# Shaping a minibinder for ribonuclease HII

An aspartate sits just ahead of three consecutive leucines on one helix of ribonuclease HII from Spirochaetota, putting a negative charge beside a greasy patch. That helix is our target site, together with nearby strands and a proline-rich loop. Every structure and binding outcome here is computed, not measured.

The target: MAGQKKKNQAHPPPVPGACGIDEAGRGPLAGPVTAAAVVLPPRMEVPGLADSKALSPKKRASLRDILISGGAWIGRGWVWPEEIDRLNIHHASLLAMRRAWEDLLLLLDSCPPGEAPHLRAILVDGPHVPPELPMPPGLSLPVRAVVGGDNLYREIMAASIIAKTERDSWMEDYDSRDPRYGFARHKGYPTKNHKEALVRHGPCPIHRRSFRGVLA

The starting binder, with 93 residues: SLLEELERLAREASKSEEGRRRLMAFLRRHHDKLMSLNPAPFPPPAPAAADDDDDAPSSRSAMYNPDGTLSAAYLRRLGRKARAYRENLKRLQ

Co-folded model of the target and the binder:
Amino acid sequence: MAGQKKKNQAHPPPVPGACGIDEAGRGPLAGPVTAAAVVLPPRMEVPGLADSKALSPKKRASLRDILISGGAWIGRGWVWPEEIDRLNIHHASLLAMRRAWEDLLLLLDSCPPGEAPHLRAILVDGPHVPPELPMPPGLSLPVRAVVGGDNLYREIMAASIIAKTERDSWMEDYDSRDPRYGFARHKGYPTKNHKEALVRHGPCPIHRRSFRGVLA
Amino acid sequence: SLLEELERLAREASKSEEGRRRLMAFLRRHHDKLMSLNPAPFPPPAPAAADDDDDAPSSRSAMYNPDGTLSAAYLRRLGRKARAYRENLKRLQ
Repeated sequence: MAGQKKKNQAHPPPVPGACGIDEAGRGPLAGPVTAAAVVLPPRMEVPGLADSKALSPKKRASLRDILISGGAWIGRGWVWPEEIDRLNIHHASLLAMRRAWEDLLLLLDSCPPGEAPHLRAILVDGPHVPPELPMPPGLSLPVRAVVGGDNLYREIMAASIIAKTERDSWMEDYDSRDPRYGFARHKGYPTKNHKEALVRHGPCPIHRRSFRGVLA
Repeated sequence: SLLEELERLAREASKSEEGRRRLMAFLRRHHDKLMSLNPAPFPPPAPAAADDDDDAPSSRSAMYNPDGTLSAAYLRRLGRKARAYRENLKRLQ
């Protein structure tokens, strides 16, 4: 029956009431790990959301603005270098995601009656979910790890955009105050330029001291 | 300012049920502005002095008490976040 196997295109499989969670910034030698938890209003249109991997910084920022102005519910979580060094990057990523979920819950608790979205599931990008996500009384949601989820679910892709864009903006702002390392360009990733700056200047306060190559 | 009031209300909420009701009413009243708040403190918070383990991934950093109310640890984190955002906004002005 299936006349041919199509190359997978982004399907628009709406998942009513899904909260998508994703993080950004596991690989950098400096700066925070960030995460976002996003619920989209039903029928919200976000042009270009299906192809986040090829997005330019300008297009990603435009999509963030559309998400915010369109009324997406967004929670954010930040985990800073000292915490990353104490925990490790794996647990720091999970903590950022938990903080994003907690931030979303506080926002939803503030919604007028009848205006909060009806949550049905939590979809977390990657192979692992944060353990023991808090739930207020009467709320019990399935929490699913979705490998490559930013290509499968609009909610996860939106979370990816928020986390990446806001982390990048934070790194750019830090760069304006300490330009020695070039954070505006590489966002803390271990580029040749960044490694050379580390040799020249040593680590700065936002470097992740537990990461290979940061300390001499 | 709005962030000063949030910090104060978060502190009051950790002390009483009436404080919690006031915090939630405040959050409901200012929902639109809360959705547009800029996300992170700047510069980064001092790790040990700013956060005496309230953010650790242990059970004592849970968001809710067993009875479903917001935990004191979460409310302290909320207050510090509000203060950090207020200071960051002053520096950006």

Each step makes replacements in the binder, working from the best design so far.

## The second helix and the long loop

Consider Met35Ser/Pro44Met, which is predicted to improve binding and is carried forward. The binder's Met35, on its second helix, lay against target Trp73 and Leu107. The smaller, polar Ser35 meets target Arg76 and hydrogen-bonds to Asp103, while loop position 44 leaves target Trp80, Trp170 and Ile206 for Glu82. The binder shifts, and its His31 trades a hydrogen bond with target Ser110 for bonds to Asp103. Satisfying that aspartate plausibly helps, though neither replacement is tested alone.

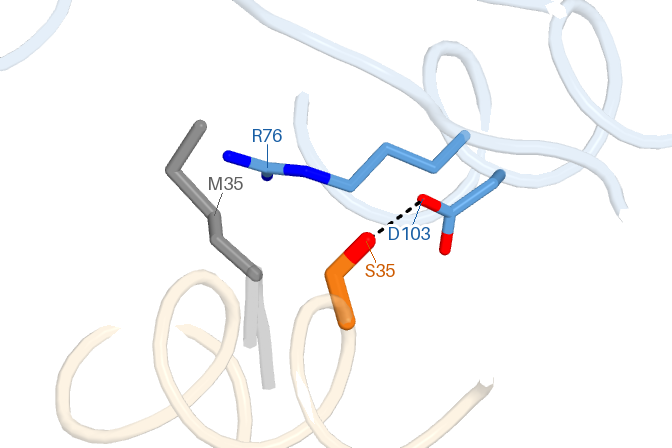
Met35Ser near target Arg76 and Asp103, with the old side chain in gray, the new one in orange and target residues in blue. Only one of the repeated predictions is pictured each time, with dashes for its possible hydrogen bonds; the text goes by what most predictions agree on, which may be fewer bonds.

For Leu27Phe/Asp53Tyr/Pro57His, the predicted consequence is a loss of affinity. Phe27 rests on target Leu106 as the leucine did, but the binder's Leu78 loses its hold there, so the ring may crowd a shared patch. In the loop, Tyr53 picks up target Arg86 and Leu87, and His57 finds no lasting partner.

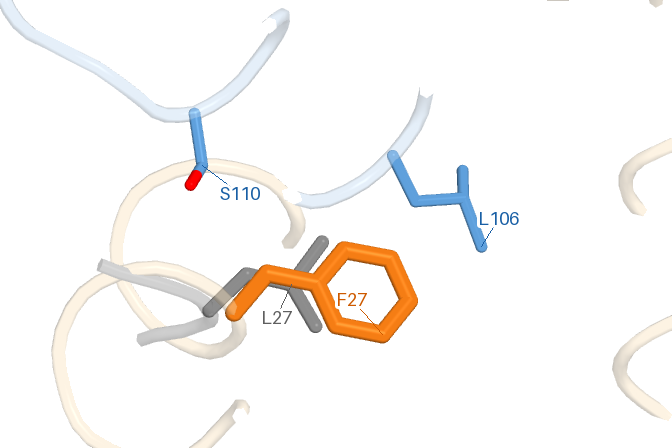
Leu27Phe beside target Leu106 and Ser110.

Modeling suggests that with Phe42Trp/Asp53Tyr the binder retains about the same affinity, so the pair is not kept. Neither loop position had a stable contact. Trp42 now reaches target Tyr174 and Pro205 and Tyr53 grazes Arg86, while binder Pro39 leaves target Trp170. Extra contacts do not necessarily pay.

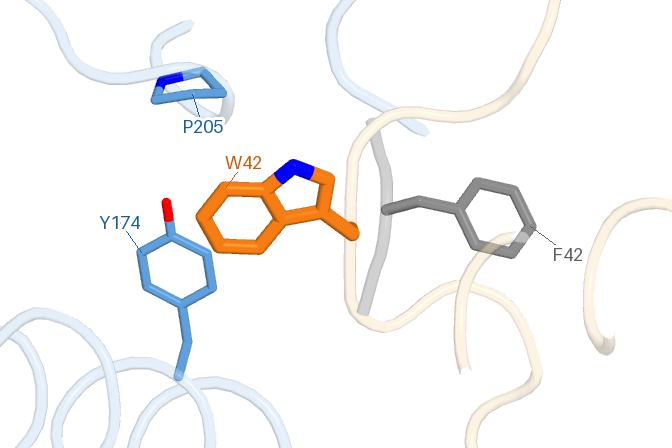
Phe42Trp with target Tyr174 and Pro205.

When introduced into this binder, Ser35Val/Pro41Val/Asp55Met/Leu70Ile severely impairs predicted binding, leaving no reliable model of the complex. Valine cannot make the hydrogen bond that Ser35 offered target Asp103. That is a reasonable suspect, since the other three positions only brushed the target, but their replacements could also disturb the loop.

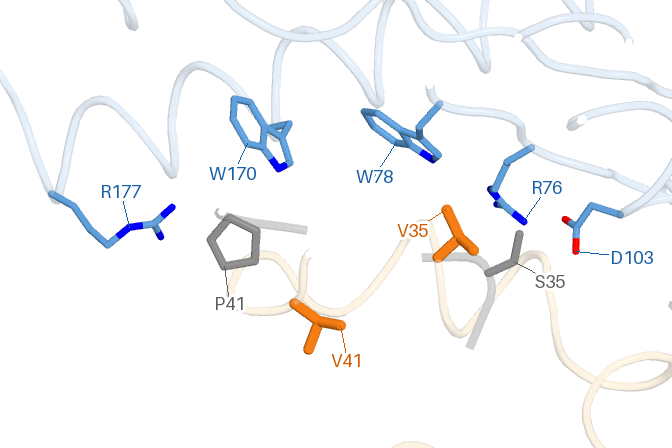
Ser35Val and Pro41Val overlaid on the earlier complex, near target Arg76, Asp103 and Trp170.

## Around the aspartate and the end of its helix

Introducing His31Arg/Leu78Phe is expected to lower binding sharply. Binder His31 hydrogen-bonded to both the side chain and the backbone of target Asp103. Arg31 keeps the neighboring contact with Leu107 but makes neither bond, and the binder moves. Phe78, on the third helix, still touches target Leu106. Arginine's charge looks suited to an aspartate, but histidine's compact geometry may matter more.

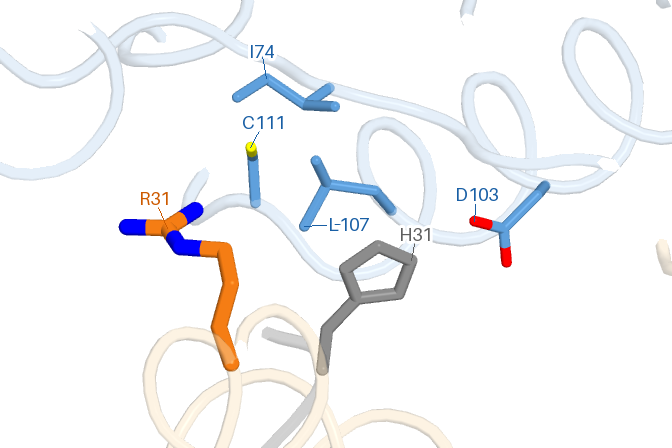
His31Arg with target Asp103 and Leu107.

The Arg28Lys/Asp54His variant shows poorer predicted binding. Binder Arg28 lay against target Pro112, whereas Lys28 settles on Ser110, and loop residue His54 only skims the target. Lysine preserves the charge but lacks arginine's flat tip, which may suit the proline ring.

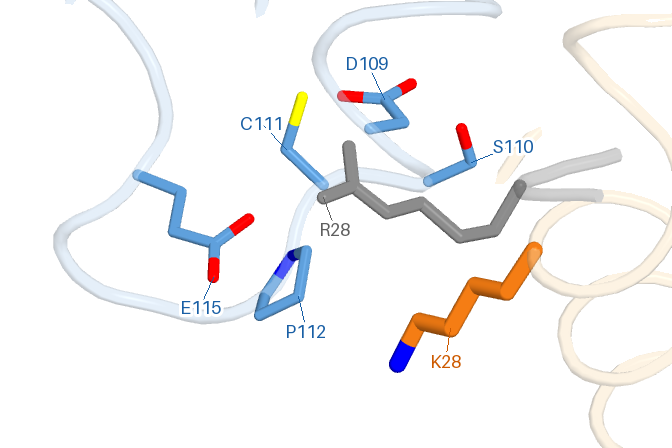
Arg28Lys near target Ser110 and Pro112.

Take His31Val/Asp53Trp, which greatly worsens computed binding and yields no trustworthy placement. Valine has no side-chain group to bond with target Asp103. Binder Asp53 had no regular partner and accepted tyrosine in a neutral step, so suspicion falls mainly on the lost histidine.

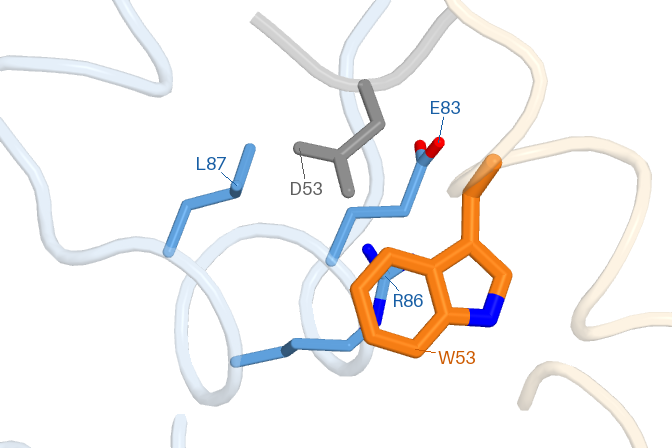
Asp53Trp overlaid on the earlier complex, near target Glu83, Arg86 and Leu87.

With Arg28Tyr/His31Phe/Ser59Thr/Asn65Leu, the forecast is a large loss, and the binder's position becomes uncertain. Phenylalanine keeps a ring at binder position 31 but lacks the nitrogens that engaged target Asp103. The arginine on target Pro112 goes too, along with two peripheral loop residues, so the cause cannot be isolated.

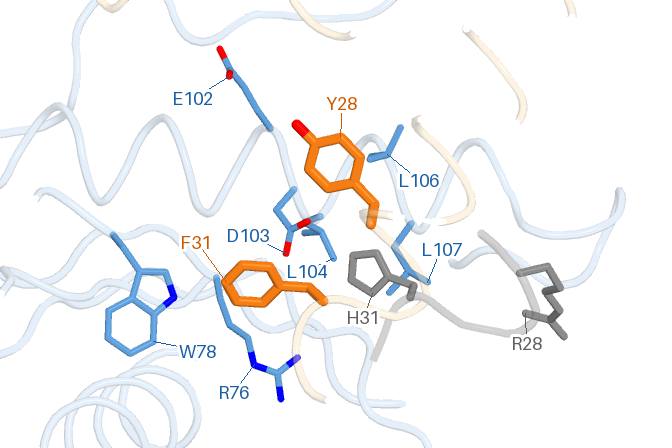
His31Phe and Arg28Tyr overlaid on the earlier complex, around target Asp103, Leu106 and Leu107.

Modeling suggests that the binder gains affinity with Met24Arg/Phe42Asp/Pro45Leu/Ala49Pro, and all four are carried forward. On the second helix, Arg24 covers target Asp109 and Ser110 as methionine did. Its positive charge may complement the aspartate, although no salt bridge appears. None of the three new loop residues holds the target, and position 45 gives up Trp80. Binder Leu70 also takes over from Tyr64 against target Asp109.

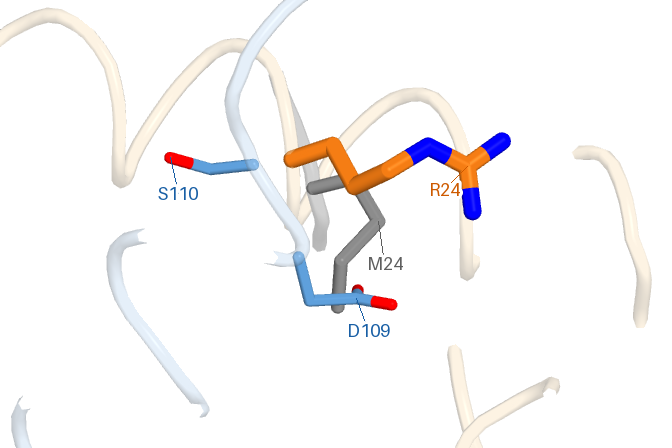
Met24Arg beside target Asp109 and Ser110.

## The loop and the third helix

In this binder, Pro43Gly/Pro47Ala/Asp53Ala has little effect on predicted binding and is left behind. Binder Pro43 sat against target Trp80, Pro81 and Ile206, while Gly43 merely grazes Glu82. Positions 47 and 53 stay unengaged. The Pro43 contacts seem dispensable, though a new one between binder Pro41 and target Trp170 may compensate.

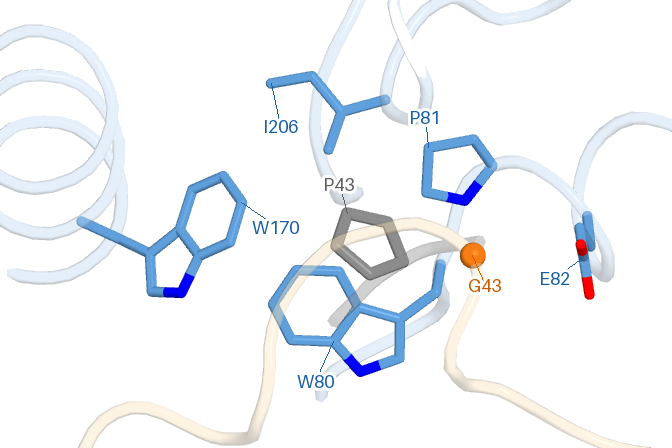
Pro43Gly near target Trp80, Pro81, Glu82 and Ile206.

Making Ala40Tyr/Pro43Phe/Ala48Tyr/Lys81Glu is expected to weaken binding. Tyr40 keeps alanine's contact with target Trp80, adds Ile206 and hydrogen-bonds to the Pro205 backbone. Phe43 retains only Trp80, Tyr48 brushes target Arg99, and Glu81 removes a positive charge near that arginine. Much of this looks favorable, so the contacts do not readily explain the result, although binder Ser35 does slip off target Arg76.

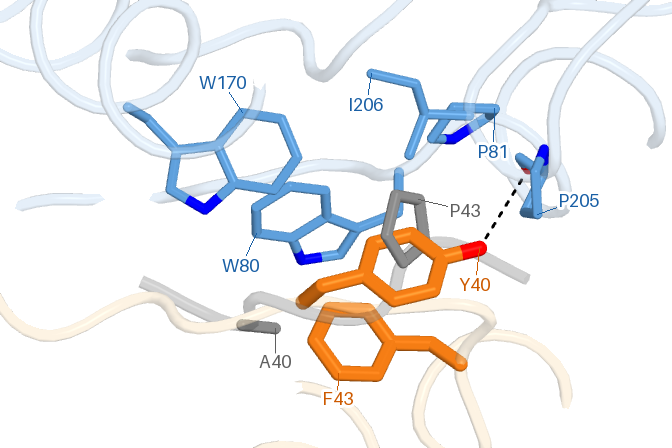
Ala40Tyr and Pro43Phe with target Trp80, Pro205 and Ile206.

The Tyr64Leu/Tyr74Ala/Arg77Glu/Leu78Tyr variant shows far poorer computed binding, with no dependable complex. Binder Tyr64 spanned target Leu105, Met135, Pro136 and Pro137, a surface leucine may be too small to cover. On the third helix, Glu77 would bring a negative charge near target Glu102, Tyr78 enlarges the residue on Leu106, and Ala74 removes a ring at the interface edge. Any of these could contribute.

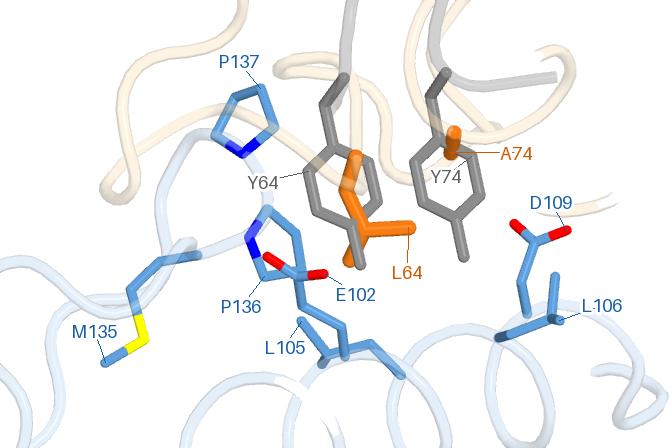
Tyr64Leu and Tyr74Ala overlaid on the earlier complex, near target Leu105, Leu106 and Pro136.

## Along the leucine patch

Consider Ala40Val/Pro43Tyr/Leu70Arg, which is predicted to worsen binding greatly. Val40 loses target Trp80, and Tyr43 exchanges proline's three partners for Glu82. Arg70 adds a salt bridge to target Asp109, where leucine simply rested, but binder Met63 and Tyr64 both leave target Leu105, and Tyr64 also leaves Met135. The new charge pair may be poor compensation for that hydrophobic packing.

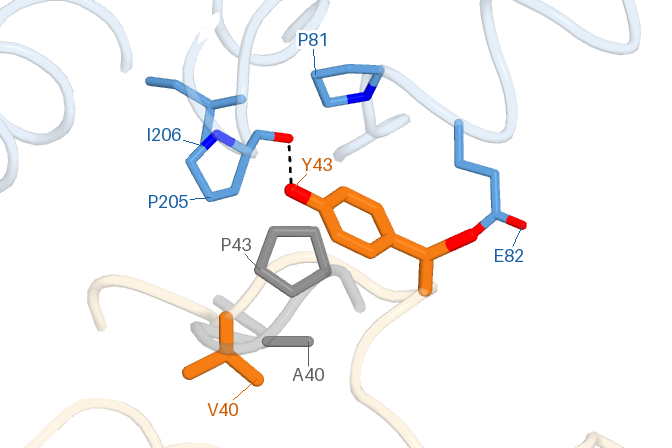
Pro43Tyr and Ala40Val near target Pro81, Glu82 and Ile206.

For Ser36Met/Pro39Val/Tyr64Leu, the modeled result is a steep loss, with no convincing bound arrangement. Met36 adds bulk where serine skimmed target Arg64, Arg76 and Glu166, and Val39 replaces a proline lying on target Trp78 and Trp80. Both variants containing Tyr64Leu fare badly, which suggests that the binder's aromatic ring matters, without proving it.

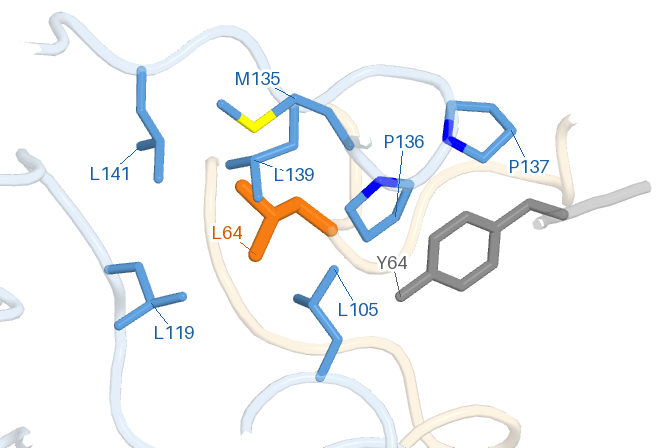
Tyr64Leu overlaid on the earlier complex, with target Leu105, Met135, Pro136 and Pro137.

Modeling suggests that with Leu27Ile/Asp52Ala/Ser61Glu the binder gains affinity, and this set is kept. Ile27 preserves leucine's contact with target Leu106 and adds Ser110, which binder Arg28 releases. Loop positions 52 and 61 have no persistent partner before or after. A better fit at 27 is the simplest reading, though the loop replacements could act indirectly.

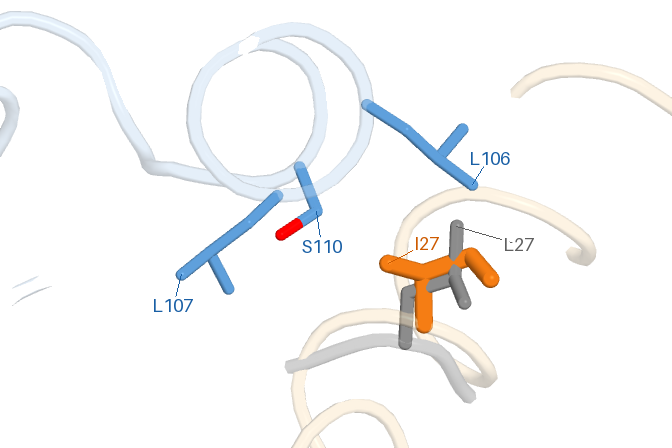
Leu27Ile with target Leu106, Leu107 and Ser110.

## The assembled interface

The best design overall combines Met35Ser/Pro44Met, Met24Arg/Phe42Asp/Pro45Leu/Ala49Pro and Leu27Ile/Asp52Ala/Ser61Glu. It is predicted to bind far better than the starting binder, through a confidently modeled interface.

Its sequence: SLLEELERLAREASKSEEGRRRLRAFIRRHHDKLSSLNPAPDPMLAPAPADADDDAPSSREAMYNPDGTLSAAYLRRLGRKARAYRENLKRLQ

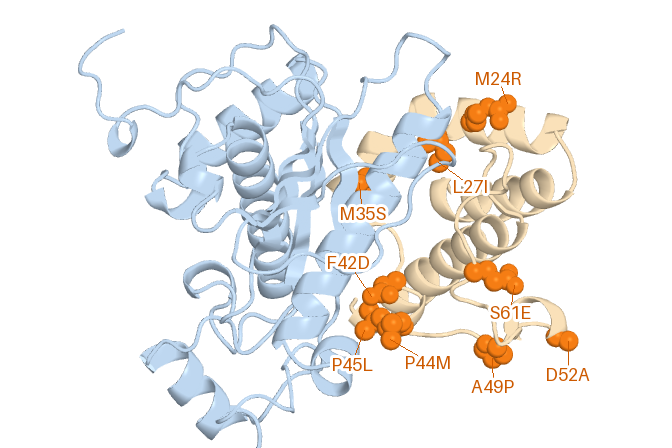
The final complex, with the target in pale blue, the binder in pale orange and the replaced side chains as orange spheres.

## What this target wants

The predictions favor compact hydrogen-bonding side chains facing target Asp103: histidine at binder position 31 and serine at 35. Around them, they favor aliphatic residues, Ile27 and Leu78, on target Leu106, and Met63 and aromatic Tyr64 across target Leu105 and the proline-rich loop. At the edges, binder Arg24 and Leu70 meet target Asp109, and Arg28 meets Pro112. Binder Asp32 and Arg77 form salt bridges with target Arg76 and Glu102, respectively.

The modeled results argue against replacing the binder's His31, Ser35 or Tyr64, or putting aromatic rings at 27 or 78, though these lessons all come from grouped replacements. Adding bulky residues to binder positions 40 to 57 to collect extra contacts brings no predicted gain.